# Fitting a minibinder to a Mur ligase domain

The surface this binder covers is a stretch of beta sheet, the helix beside it and the loops around them. It belongs to a Mur ligase C-terminal domain-containing protein from a Flavobacteriales bacterium, and the binder is an 82-residue helical minibinder.

Target sequence: MRATIQSIEKALDNKLVSARKENLQRLADIEHRLEFVATVDGVEYINDAKSTDVNSTWYSLDCLEGPVIWIASSCQFEEDYALLKEVDISNVKALIVLGEAKDEFVRRFDGRIELVTKVNTLTEAVSHAMIGSDKGDMVLFSPACSDYQNFRHYKEAGQQFRKAVREVQLINR

Starting binder: MSERIRELAEELIELIEEKMESDGVNFNWDITMIRKVIDHPSKLMDNLATLLDNIRENYDDEEFEEAIEVIEELIEEIEEEE

Computed backbone of the complex, before any changes:
Amino acid sequence: MRATIQSIEKALDNKLVSARKENLQRLADIEHRLEFVATVDGVEYINDAKSTDVNSTWYSLDCLEGPVIWIASSCQFEEDYALLKEVDISNVKALIVLGEAKDEFVRRFDGRIELVTKVNTLTEAVSHAMIGSDKGDMVLFSPACSDYQNFRHYKEAGQQFRKAVREVQLINR
Amino acid sequence: MSERIRELAEELIELIEEKMESDGVNFNWDITMIRKVIDHPSKLMDNLATLLDNIRENYDDEEFEEAIEVIEELIEEIEEEE
């Protein structure tokens, strides 16, 4: 299970999802779960807003080979942040954090991720990711928390991520 | 692109690097971004705003006084060119 999406991505050409397209489009056609959004300048943008706890995000990160620029949210009362010490983040190139508990979230990774920044909006997060990424990188929005108090539902967060990718792409052209 | 903006951006990088070394703080992302966008003033403006917010959220202004002054001057110079 753990290597299924990674194995499919490895087998595909630089349209990345050409051969995985059939299988991952059906799996990744689940709205807001490892949902492909766009390729911008050789960088893939993936919406995983449905991953509203650490375990779900851990699974998503494990499915990607990297390099991953991870956009995470943070929640003030998230109890499973102790699990962040256990998450394999070897494929994470950079961490961009938003939400109510940014400092606490970042502290869980101190020293394990060199490129870390804190932002206040998804648009800001996508802008930093788009500028800071290199060809071959993947940008993953995977909140790792149920931050629905700032977004009514994970669907709203996912829709805002998709919108931000489109808007920032137009500005950076 | 303004030579003044580039000079200030390089000065800012030096000031931040000094703070990273003396205080053990991590601004590696911010330095990386400034270097990537040093020739693109509008993108630089966005990164400066984020950096300033992060400095003021976590530190007293006196701790970063020189860097904050350079950030504010950079923002002013960029706005004048637009």

All structures and binding effects here are computed, and none has been tested experimentally. Each mutant is built on the best design so far and compared with it.

## The edge and center of the interface

Q: Does E57Q make this a better or a worse binder?

A: Neither; predicted binding stays comparable. Glu57, on the binder's helix 3, only grazes the target's Lys102, and glutamine finds no lasting partner. The starting design stays.

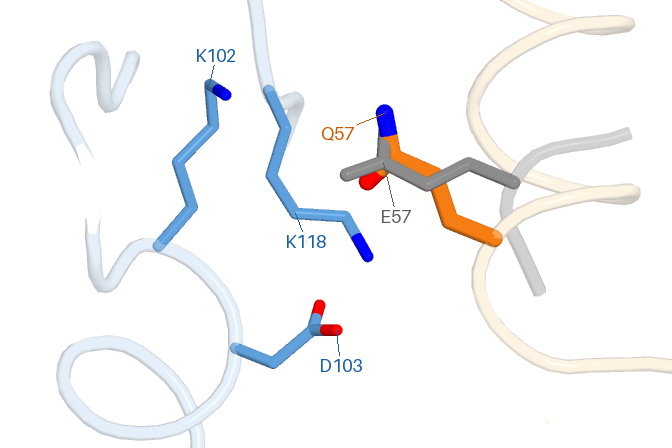
E57Q near the target's Lys102, Asp103 and Lys118, with the old side chain gray, the new one orange and target residues blue. Dashes in these pictures mark polar contacts in a single prediction; the text goes by what most predictions agree on, which may be fewer bonds.

Q: Any binding penalty from W29F, T32Y, M33L and D46K?

A: None; the prediction is a bonus. On binder helix 2, Phe29 keeps tryptophan's contacts with the target's Ala94, Ile96, Leu115, Val116 and Thr117, but loses His128. Tyr32 goes beyond threonine's light touch, resting against Leu115 and Gly132 and hydrogen bonding to Lys93 and the Gly132 backbone. Leu33 holds the target's His128 and Ile131 but drops Gly132, while the binder's Lys46 just reaches Ile171. No replacement can take sole credit, and all four carry forward.

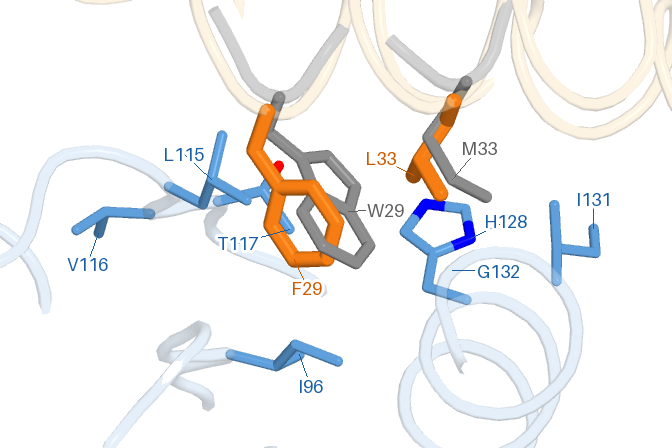
W29F and M33L among the target's Ile96, Leu115, Val116, Thr117, His128, Ile131 and Gly132.

Q: What's the verdict on K36S?

A: Very unfavorable, with much weaker predicted binding and no reliable docking. Lys36, on binder helix 2, lies along the target's Ile131 and Gly132, hydrogen bonds to the Ser133 backbone and forms a salt bridge with Asp134. Serine presumably lacks the reach and charge to substitute.

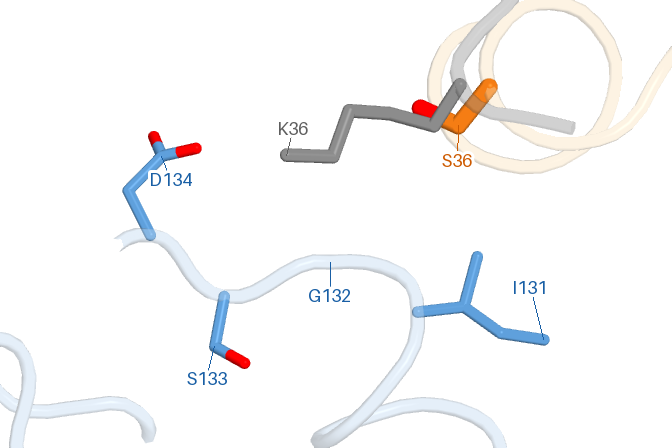
K36S beside the target's Ile131, Gly132, Ser133 and Asp134.

Q: If built, would the N28F, F29W, E57D mutant beat the best design so far?

A: Probably not; it is predicted to fall short. Beforehand, the binder's Asn28 leans on the target's Glu114, Phe29 covers the sheet and Glu57 skims Asn120. The mutant's placement is uncertain, so its contacts explain nothing. Tryptophan did fit position 29 in the starting design.

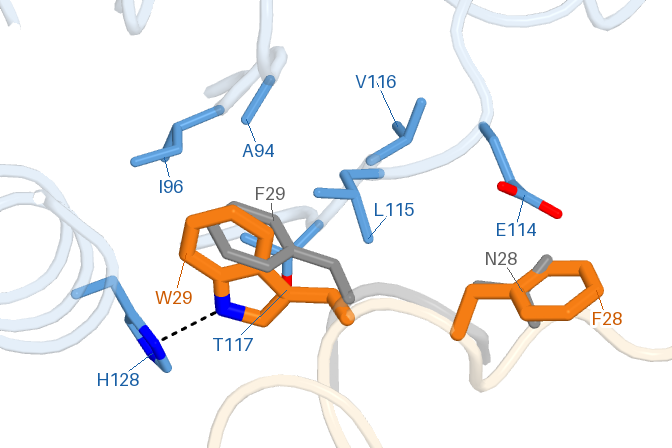
F29W and N28F near the target's Ala94, Ile96, Glu114 through Thr117, and His128.

## Around the target's Ile131

Q: How is binding affected by K43L?

A: Positively, the model predicts. Lys43, on binder helix 3, only brushes the target's Ile131 and Asn172, whereas leucine settles against Ile131. A nonpolar side chain plausibly suits this greasy spot better. The binder also gains hydrogen bonds from Thr50 to His128 and from Asn54 to Thr117. Leu43 carries forward.

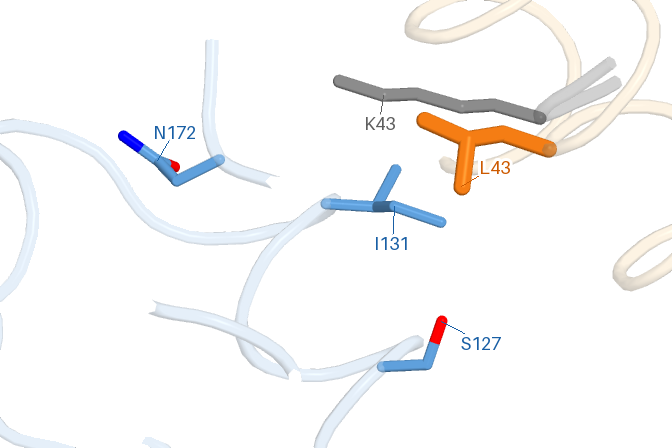
K43L beside the target's Ser127, Ile131 and Asn172.

Q: What happens to binding in the L33H mutant?

A: It is predicted to drop sharply, with no dependable bound arrangement. The binder's Leu33 nestles against the target's His128 and Ile131. Methionine also fit here, suggesting that a rigid, polar ring is a poor match.

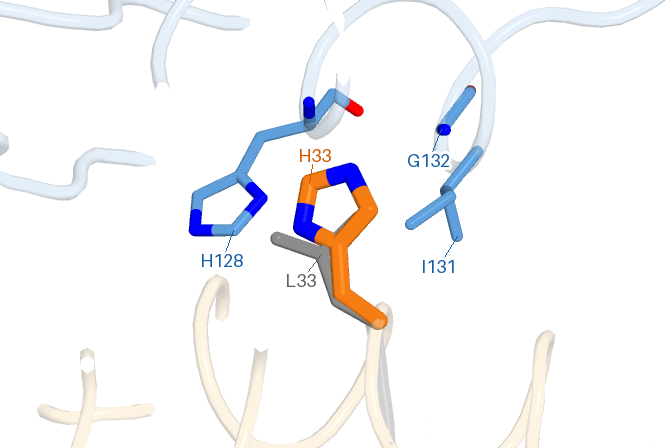
L33H, laid onto the earlier design's pose, by the target's His128, Ile131 and Gly132.

Q: Do K36L, L43F, E57K and N58G make a better or a worse binder?

A: A far worse one by prediction, and its position is unresolved. The replacements remove the binder's salt bridges from Lys36 to Asp134 and from Glu57 to Lys118, along with Asn58's hydrogen bond to Asp103. They also alter the side chain facing the target's Ile131 at position 43. Losing Lys36 may be enough, given K36S.

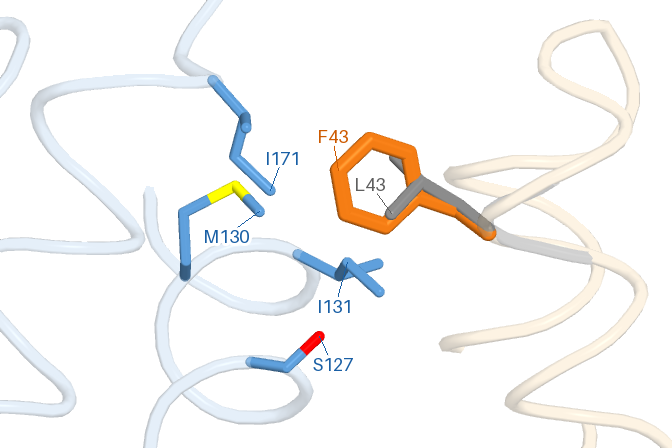
L43F, laid onto the earlier design's pose, by the target's Ser127, Met130, Ile131 and Ile171.

## Helix 3 and its neighbors

Q: Any binding penalty from E57R?

A: Yes, a large predicted penalty. In this design, the binder's Glu57 pairs with the target's Lys118, despite the like-charged Asp103 nearby. Arginine lies against Asn120 instead, and binder positions 43, 50 and 54 lose contacts. Since neutral glutamine was tolerated earlier, positive charge near Lys118 may be the trouble.

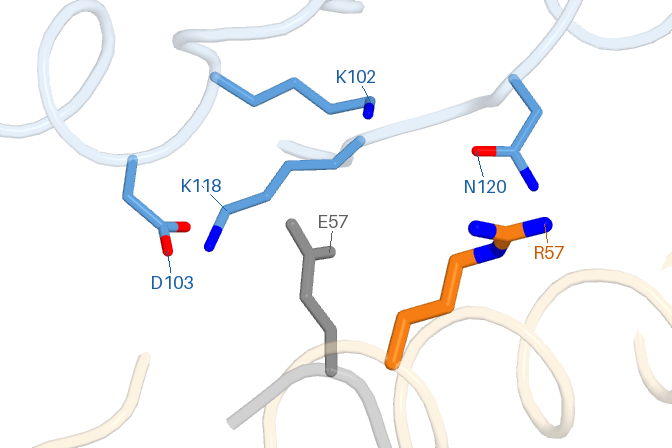
E57R among the target's Lys102, Asp103, Lys118 and Asn120.

Q: What's the verdict on N28M, K36P, N47S and E57M?

A: Strongly unfavorable for predicted binding, with no trustworthy complex. The binder's Asn28 was touching the target's Glu114, and Asn47 was grazing His128 and Ile131. Both the Lys36 and Glu57 salt bridges become impossible, and proline may distort helix 2, but the effects cannot be separated.

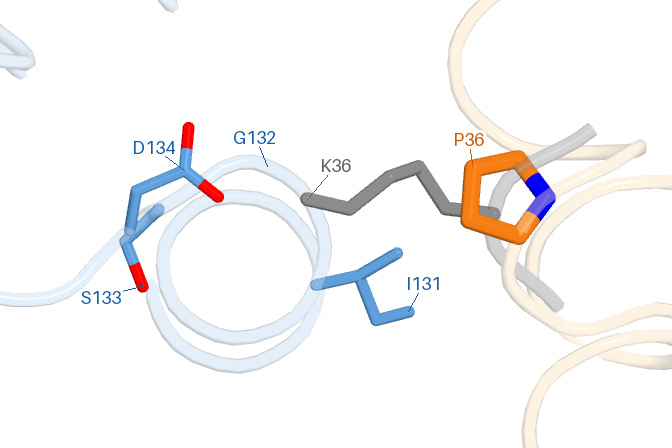
K36P, laid onto the earlier design's pose, by the target's Ile131 through Asp134.

Q: If built, would the H40Q, N47A, F64Y mutant beat the best design so far?

A: Most likely yes, by prediction. Binder positions 40, in a loop, and 64, on helix 4, make no steady target contact before or after. Ala47 skims the target's His128 and Ile131 just as asparagine did. Elsewhere, the binder's Phe29 gains His128 and Gly132, while Leu43 loses Ile131. The replaced residues' own contacts don't explain the gain. All three carry forward.

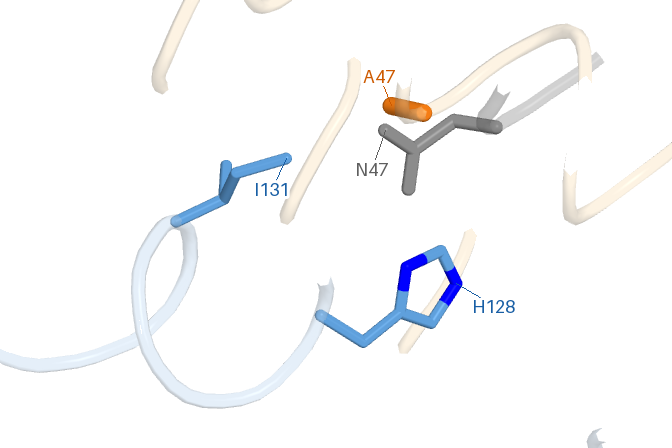
N47A beside the target's His128 and Ile131.

Q: How is binding affected by N54V?

A: Negatively, in the model. Asn54, on binder helix 3, rests against the target's Lys118. Valine makes only glancing contact with that residue, Val119, Asn120 and Glu124, and the binder's Asn58 also loses Lys118.

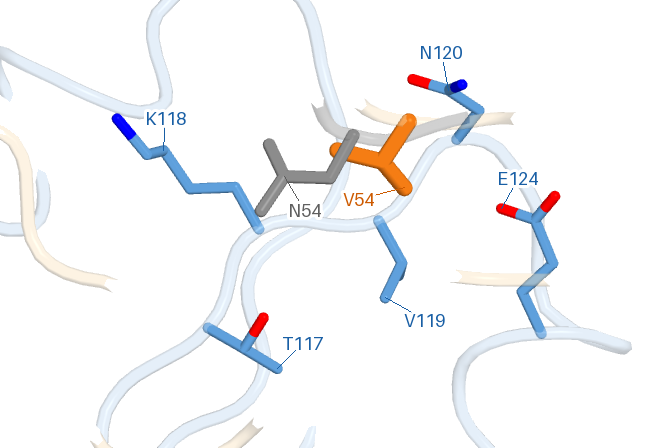
N54V near the target's Thr117 through Asn120, and Glu124.

Q: What happens to binding in the N54D mutant?

A: It is expected to go down. Aspartate hydrogen bonds to the target's Thr117 but gives up Lys118, and the binder's Asp30 loses its own bond to Thr117. With valine also falling short, the site seems to prefer a neutral amide.

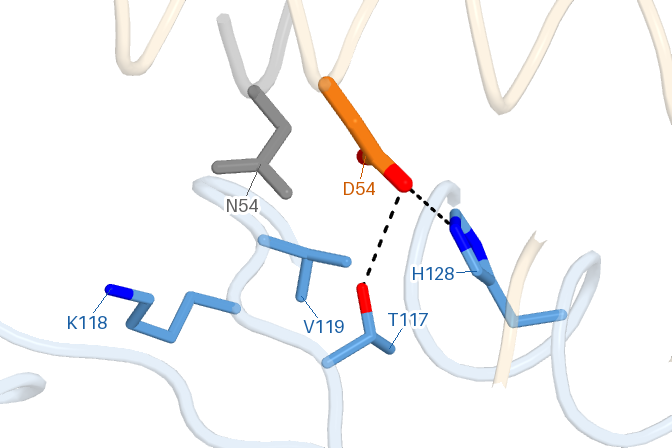
N54D near the target's Thr117, Lys118, Val119 and His128.

Q: Do N28E, D30S, Y32F and Y59M make a better or a worse binder?

A: A much worse one, the model predicts. The binder's Glu28 loses asparagine's hydrogen bond to the target's Glu114 backbone and brings like charges together. Ser30 no longer bonds to Thr117, and Met59 abandons the loop tyrosine's hold on Lys118. Phe32 keeps the contacts with Leu115 and Gly132. Several polar links vanish at once, so blame is hard to assign.

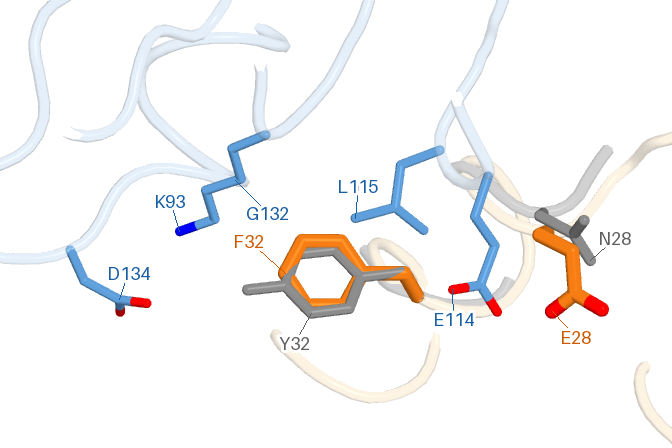
Y32F and N28E near the target's Lys93, Glu114, Leu115, Gly132 and Asp134.

## The target's helix and adjoining sheet

Q: Any binding penalty from K46Y, T50V, D53E and N54H?

A: Yes, a penalty is predicted. The binder's Tyr46 turns lysine's faint contacts into packing on the target's Ser127, His128 and Ile131, plus a hydrogen bond to His128. However, Val50 keeps His128 but loses Glu124, Glu53 loses a backbone hydrogen bond with Asn120 while staying near the like-charged Glu124, and His54 lets go of Lys118. These losses may outweigh what tyrosine adds.

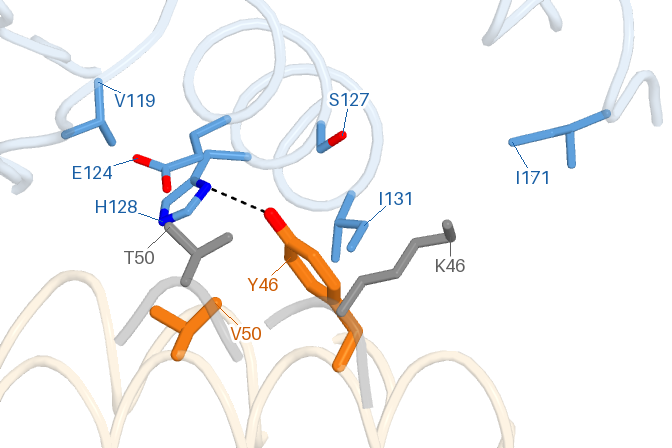
K46Y and T50V near the target's Val119, Glu124, Ser127, His128, Ile131 and Ile171.

Q: What's the verdict on F29Q, L33F and K36P?

A: Highly unfavorable, with far weaker predicted binding and no credible docking. Binder helix 2 loses Phe29's ring over the sheet, Leu33's fit against the target's His128 and Ile131, and Lys36's bridge to Asp134. Any of these could contribute.

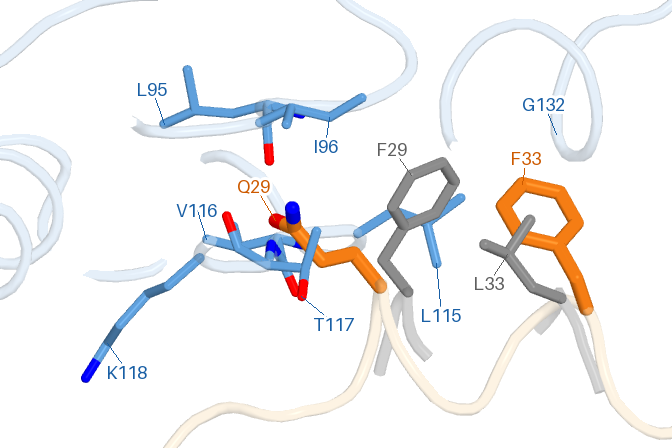
F29Q and L33F, laid onto the earlier design's pose, by the target's Leu95, Ile96, Leu115 through Lys118, and Gly132.

Q: If built, would the T50L mutant beat the best design so far?

A: Most likely yes, according to the model. Thr50, on binder helix 3, contacts the target's Glu124 and His128. Leucine keeps both and adds Ser127, and the binder's Asn54 regains its hydrogen bond to Thr117. Leucine's extra length, which valine lacks, probably covers this helix face better. Leu50 carries forward.

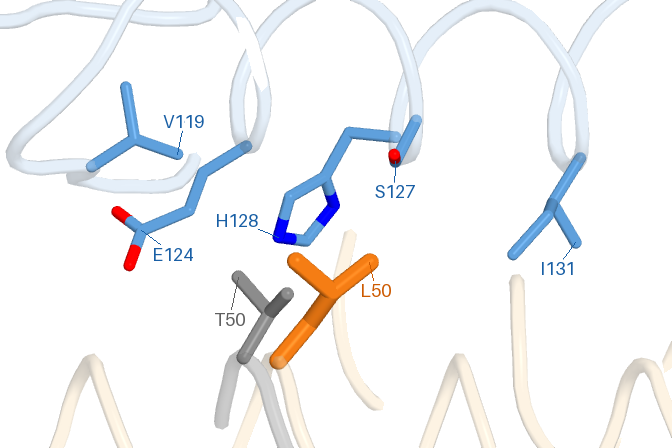
T50L beside the target's Val119, Glu124, Ser127, His128 and Ile131.

## What this target wants

The best design overall combines W29F, T32Y, M33L, H40Q, K43L, D46K, N47A, T50L and F64Y. It is predicted to bind far better than the start, with a confidently modeled interface.

Final binder: MSERIRELAEELIELIEEKMESDGVNFNFDIYLIRKVIDQPSLLMKALALLLDNIRENYDDEEYEEAIEVIEELIEEIEEEE

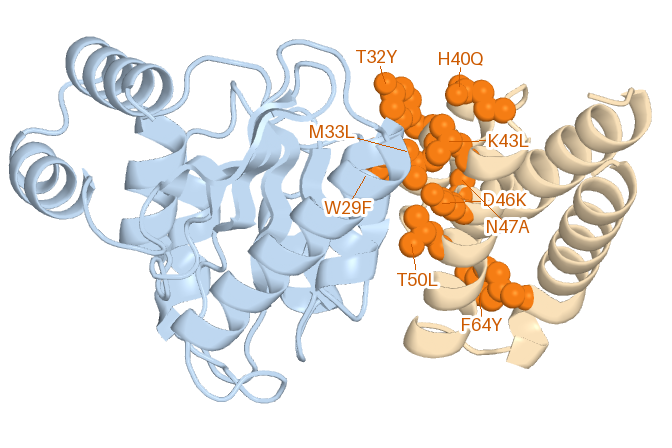
The final complex, with the target pale blue, the binder pale orange and side chains that differ from the start as orange spheres.

The predictions favor a nonpolar center on the binder: an aromatic ring at 29 over the target's sheet, and leucines at 33, 43 and 50 along its helix. Tyr32 flanks this center, though its contribution was never isolated.

At the rim, they favor a long, positive Lys36 reaching the target's Asp134 and a neutral Asn54 beside Thr117 and Lys118. The binder's Asn28, Asp30 and Tyr59 supply further hydrogen bonds, but were only replaced in groups.

They argue against removing the lysine at 36, and against histidine at 33, valine or aspartate at 54, and arginine at 57.